Client: The target is the NADH:ubiquinone oxidoreductase intermediate-associated protein 30 domain-containing protein from Gilvibacter.

Target sequence: MITKASVLIAVITMWATQPLLLDFGTTGNNQEWFALNDNVMGGVSSGKLRYTPSSFVFEGQVSLENNGGFASARGPFEAMDLSKFSTVIIKYRSSGMDFALSLNNSRLWYRPNYKSKLPNTNGQWKIINLDINAFKEYRVGKETGNSIDKKVLQKIIRLGIISDEKRAGIYSIEVDFIKFS

Starting minibinder: NEEDEGKVPRGEALFLIAALTVMFPEDEIGLTEEKLDKVIDEVSKMPERVSVKEALEVLQKRGVNISREDFDKALRKIFKDYGLKLSEKLFER

Here is the predicted structure of the unmutated complex.
């Protein structure tokens, strides 16, 4: 009995590559994301993030005035080794513009971030799969031509959703879950 | 005023310096991640408005190999590429 239980525990722990699930909402497992906008550049874009039972809603208005032009929702700083996953699955709906899922391995705003597109869903719920190894490297809003590599994936410290086009206007994105597998 | 026209807000100066990493390969001007960290830190402690000359001095002090002429050219391209408003007063002196 004890030996069988030890084997079962060992088998469960050997499956340490279990999916990582961010299930947003007041009834989910994640209520830690918040709005962070272009005010650091002197921009005047607005954005607020609120939780529903099963999601978060990030919505507001992007302005290109005063060198602005982005909106973002960010998770907390938390060390994550994502190199063991191949796919990011996200259930979301959006309007007003395109967004991207972003991964960061640094606290410093001028260091690279890594993005994969979340096309505008025109208000309809969609589930999409992203290849985690196909995230593109950006510096200061410009693509460098590099893709994310395994060493970066081993040291991710923050996830986010950021506007992915230079466009003024009213936007909304609602996210039910993000799953790494 | 004229002094303000020759300077940019500190936050914009920080952005322009970071954007050099887009304009130049690291081995072209020697702006390594370590040097960038130190330059950003030093400029972040400057007064609220920063001149082109002041920013360049910090870069060169940290061993970044860029002339005033090349720096001005790079800044003009950054202003254009990011849709920033350019004042020619920035490049006087």
């Amino acid at each position: 009995m004890i030996t069988k239980a030890s084997v079962l525990i060992a088998v469960i722990t050997m499956w340490a590559t279990q999916p990582l699930l961010l299930d947003f909402g007041t009834t989910g497992n994640n209520q830690e994301w918040f709005a962070l906008n272009d005010n650091v550049m002197g921009g005047v874009s607005s954005g607020k993030l609120r939780y529903t039972p099963s999601s978060f809603v990030f919505e507001g208005q992007v302005s290109l005035e005063n060198n602005g032009g982005f909106a973002s929702a960010r998770g907390p700083f938390e060390a994550m080794d994502l190199s063991k996953f191949s796919t990011v699955i996200i259930k979301y709906r959006s309007s007003g513009m395109d967004f991207a899922l972003s991964l960061n391995n640094s606290r410093l705003w001028y260091r690279p971030n890594y993005k994969s597109k979340l096309p505008n869903t025109n208000g309809q719920w969609k589930i999409i799969n992203l290849d985690i190894n196909a995230f593109k490297e950006y510096r200061v809003g410009k693509e460098t031509g590099n893709s994310i590599d395994k060493k970066v994936l081993q040291k991710i410290i923050r996830l986010g959703i950021i506007s992915d086009e230079k466009r003024a206007g009213i936007y909304s994105i609602e996210v039910d879950f993000i799953k790494f597998s | 005023n004229e002094e303000d026209e020759g300077k940019v807000p500190r936050g914009e100066a920080l952005f322009l310096i970071a954007a050099l990493t887009v304009m130049f390969p690291e081995d072209e001007i020697g702006l390594t991640e370590e040097k960038l960290d130190k330059v950003i830190d030093e400029v972040s402690k400057m007064p609220e408005r920063v001149s082109v000359k002041e920013a360049l001095e910090v870069l060169q002090k940290r061993g970044v190999n860029i002339s005033r002429e090349d720096f001005d050219k790079a800044l003009r391209k950054i202003f254009k590429d990011y849709g920033l408003k350019l004042s020619e007063k920035l490049f006087e002196r």

Consultant: Every structure and outcome here is predicted; none is measured.

Client: Is the effect of the binder mutation Y82H on affinity positive, negative, or null?

Consultant: Strongly negative, by prediction. Y82, in helix 4, hydrogen-bonds to the backbone of target V140 and rests against V140 and K142. Histidine may be too short to do the same, but this candidate cannot be placed reliably on the target. The starting design remains the incumbent.

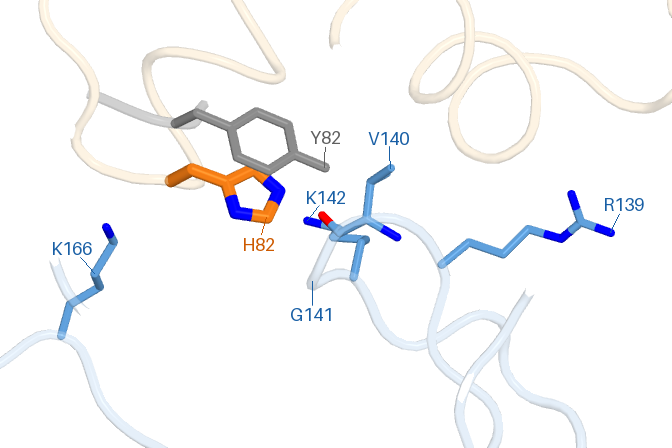
Y82H near target V140 and K142, with the old side chain gray, the new one orange and target residues blue. In every panel, a dashed line is a polar contact in that particular model; the text goes by what most predictions agree on, which may be fewer bonds.

Client: Summarise the binding consequence of L14M+D81L.

Consultant: Enhanced predicted binding. In helix 1, M14 only grazes target W109, where leucine sat snugly. In helix 4, L81 trades a backbone hydrogen bond with target K142 for packing, plausibly along the lysine's hydrocarbon stem. Neither mutation can be credited alone, and both carry forward.

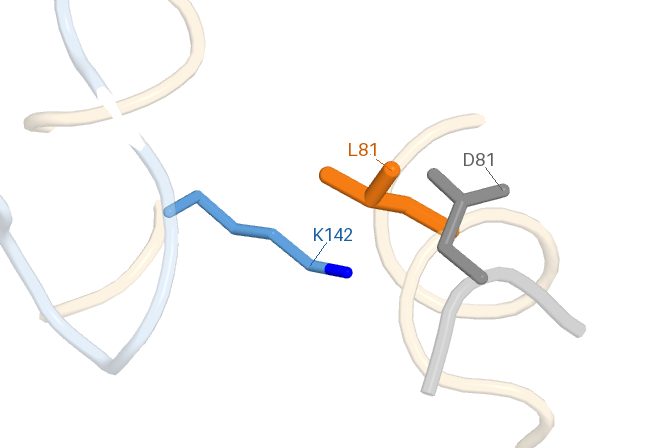
D81L beside target K142.

Client: Would T21K bind weaker than the incumbent, or stronger?

Consultant: Stronger, the prediction says. T21, in helix 1, hardly reaches target R139. The longer lysine lies against it, and binder V22 gains contact with target V140. That packing may outweigh the cost of pairing positive charges. K21 is kept.

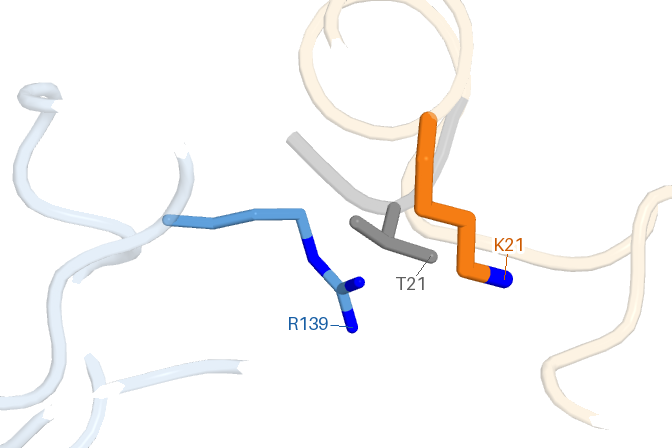
T21K beside target R139.

Client: On this incumbent, is Y82H positive, negative, or null?

Consultant: Strongly negative in the prediction. Histidine still touches target K142 but loses both the hydrogen bond and the packing with V140. Binder V22 and L81 also lose contacts, suggesting that the tyrosine seats this whole patch.

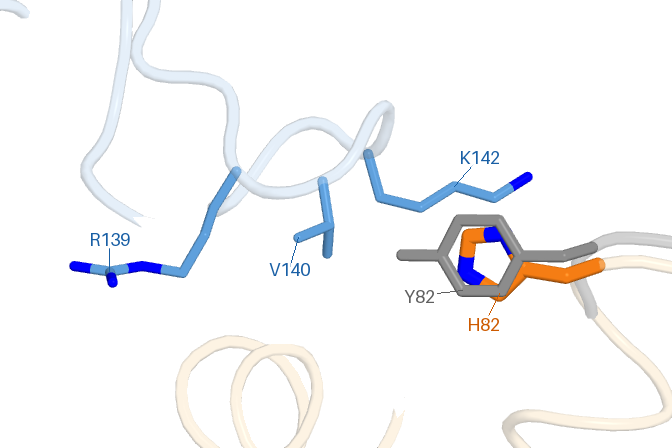
Y82H with target R139, V140 and K142.

Client: What does M14W+V22W do to binding?

Consultant: Predicted binding falls sharply. In the incumbent's helix 1, M14 brushes target W109, while V22 nestles among target R139, V140 and K142. Two tryptophans may overcrowd this face, but no dependable bound arrangement emerges, and neither can be blamed alone.

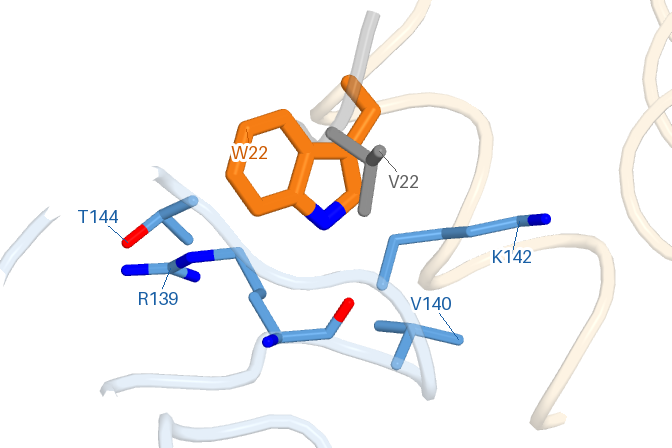
V22W among target R139, V140, K142 and T144.

Client: Would E12M bind weaker or stronger?

Consultant: Probably neither; the predictions are roughly equal. E12, in helix 1, has no stable partner in the incumbent. Methionine reaches target M41, but this hydrophobic contact brings no evident benefit, so E12 stays.

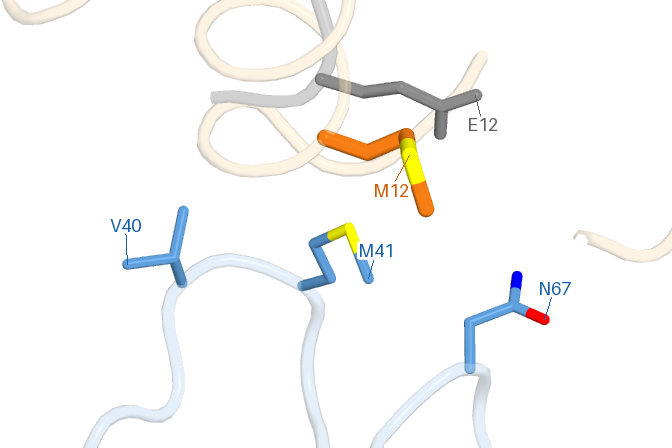
E12M near target V40, M41 and N67.

Client: Is the effect of F15R positive, negative, or null?

Consultant: Negative, as modelled. F15, in helix 1, lies against target W109 and V140. Arginine keeps only W109, and binder V22 loses its hold on target R139 and V140. This nonpolar patch probably suits an aromatic ring better than a charge.

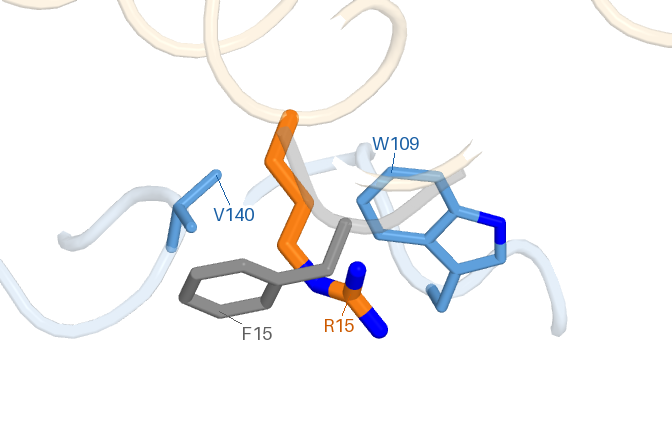
F15R with target W109 and V140.

Client: Sum up the consequence of A18W.

Consultant: Greatly reduced predicted binding. A18, in helix 1, tucks its methyl group against target W109 and Y110. The candidate has no trustworthy placement on the target, perhaps because tryptophan cannot fit so tight a space.

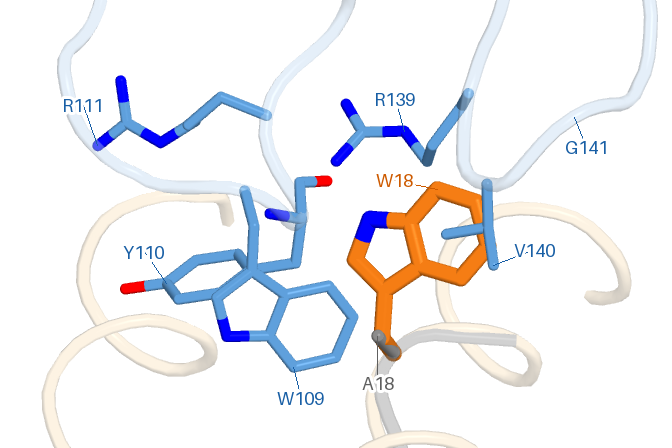
A18W laid onto the incumbent's pose, near target W109, Y110, R139 and V140.

Client: Is L36E weaker than the incumbent, or stronger?

Consultant: Weaker, by prediction. Both side chains touch target Y110 from helix 2, though binder V22 loses target V140. Glutamate probably pays for shedding water beside that ring, where leucine sits comfortably.

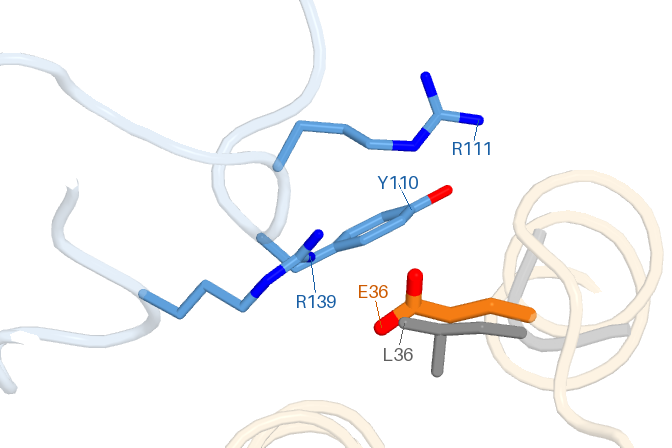
L36E near target Y110, R111 and R139.

Client: Is L84H positive, negative, or null for affinity?

Consultant: The computed effect is negative. L84, in the loop after helix 4, leans on target N67, whereas histidine finds no lasting partner. Binder V22 also slips from target V140. Leucine seems to help secure this edge.

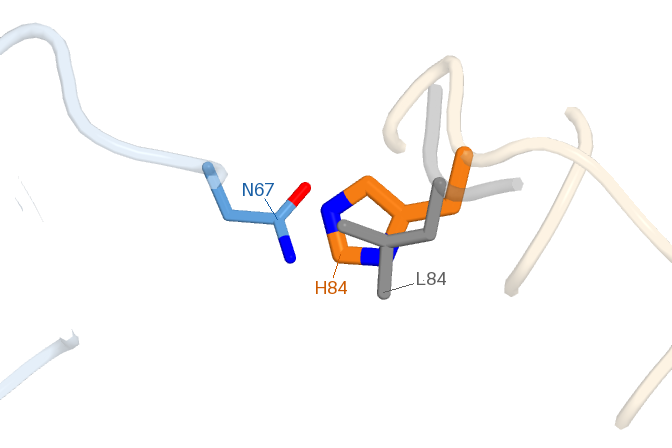
L84H beside target N67.

Client: How would you summarise A18I?

Consultant: Much poorer predicted binding. Isoleucine retains target W109 and Y110 and adds R139, but packing is lost between binder V22 and target V140, and between binder D37 and target Y110. Together with A18W, this suggests that bulk here props the interface open.

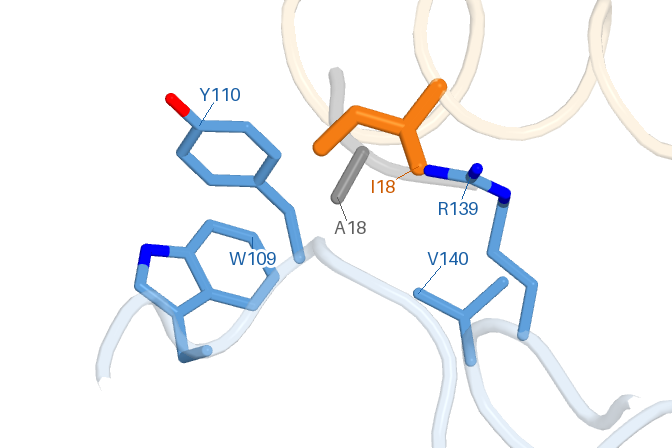
A18I among target W109, Y110, R139 and V140.

Client: Would M14R bind weaker or stronger?

Consultant: It is expected to be far weaker. Arginine makes fuller contact with target W109 than methionine does, so local packing doesn't explain it. Binder K21 now sits near the like charge of target R139, and another positive charge may be unwelcome facing this basic surface.

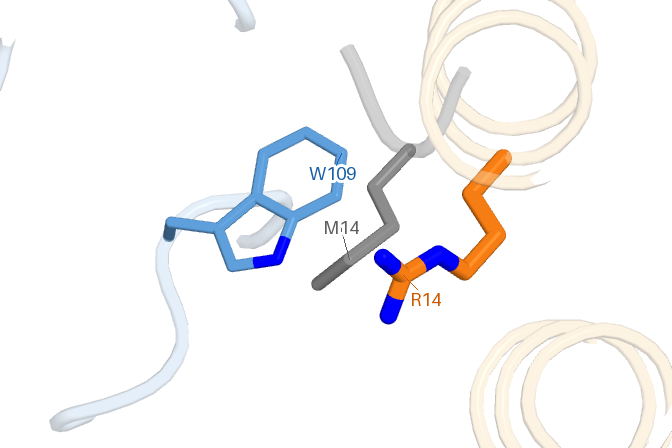
M14R beside target W109.

Client: Is the effect of E33Q positive, negative, or null?

Consultant: Negative, as predicted. E33, in helix 2, forms salt bridges with target R111 and R139. Glutamine still lies against R111 and hydrogen-bonds to R139, but the bridges go. The side chains are similar in size, so the charge is probably what counts.

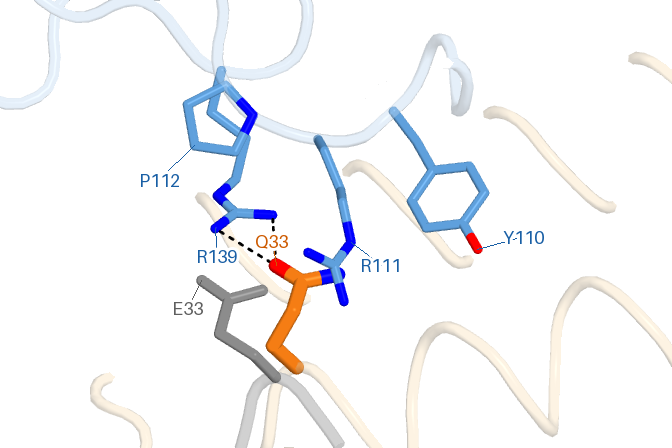
E33Q near target Y110, R111 and R139.

Client: Summarise what A74K means for binding.

Consultant: Improved binding, as modelled. Neither residue at this helix 4 position steadily touches the target, so the effect appears indirect and its cause is unclear. Binder E12 gains a hydrogen bond to target N67, binder K85 gains a backbone one to the same residue, and binder M14 settles against target W109. Binder K21 and E33 stop packing against target R139 and R111, respectively. K74 joins the incumbent.

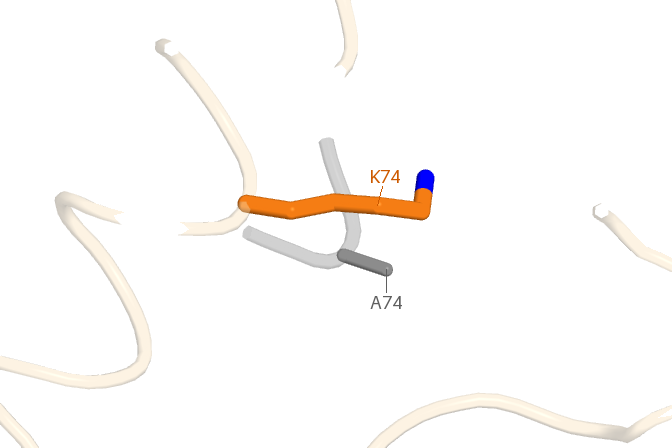
A74K, with no target residue close enough to draw.

Client: Would E33W be weaker or stronger than that incumbent?

Consultant: Weaker, the prediction indicates. Tryptophan spreads across target Y110, R111 and R139 but forfeits the salt bridges. As with glutamine, neutral contacts apparently cannot replace the negative charge.

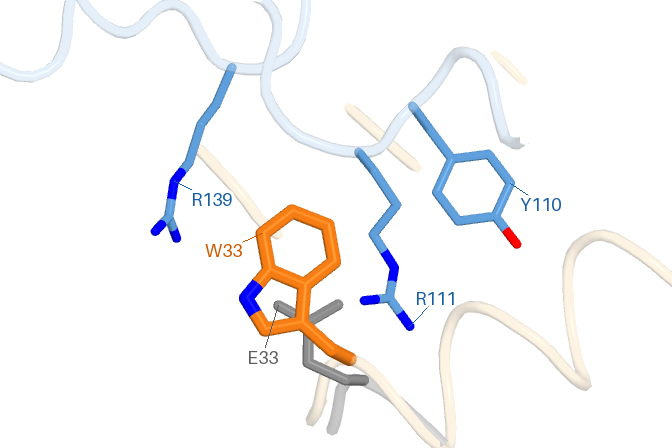
E33W with target Y110, R111 and R139.

Client: With K74 present, is Y82H positive, negative, or null?

Consultant: Negative, by prediction. Histidine again keeps target K142 while losing the packing and hydrogen bond at V140, and binder V22 parts from K142. The penalty is smaller than before, but tyrosine's reach still seems to matter.

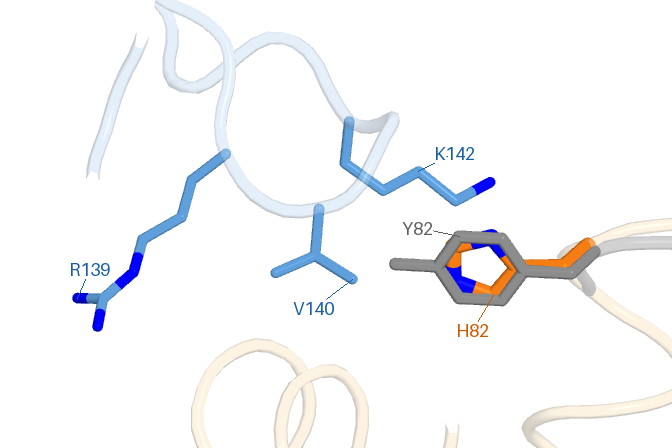
Y82H beside target R139, V140 and K142.

Client: Which design is best overall?

Consultant: The one carrying L14M+T21K+A74K+D81L, predicted to bind far better than the start, with a confidently modelled interface.

Its sequence: NEEDEGKVPRGEAMFLIAALKVMFPEDEIGLTEEKLDKVIDEVSKMPERVSVKEALEVLQKRGVNISREDFDKKLRKIFKLYGLKLSEKLFER

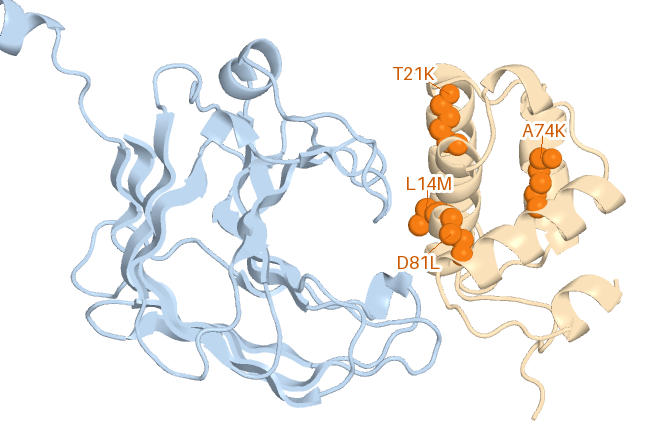
The final complex, with the target pale blue, the binder pale orange and the mutated side chains as orange spheres.

Client: What does this target want from a binder?

Consultant: The predictions favor close nonpolar packing on its loops, with acidic partners for its arginines. On helix 1, that means aromatic F15 against target M41 and V140, tiny A18 against W109, and compact V22 among R139, V140 and K142. On helix 2, hydrophobic L36 and I40 cover target Y110, while acidic E33 pairs with target R111 and R139, and D37 with R111. The case for D37 and I40 rests on contacts alone.

Further along, they favor Y82 hydrogen-bonding to the target's V140 backbone and L84 against target N67. They also favor the binder's M14 and L81 as a pair, and lysines at 21 and 74. They argue against bulk at 18, paired tryptophans at 14 and 22, arginine at 14 or 15, a neutral residue at 33, glutamate at 36, and histidine at 82 or 84.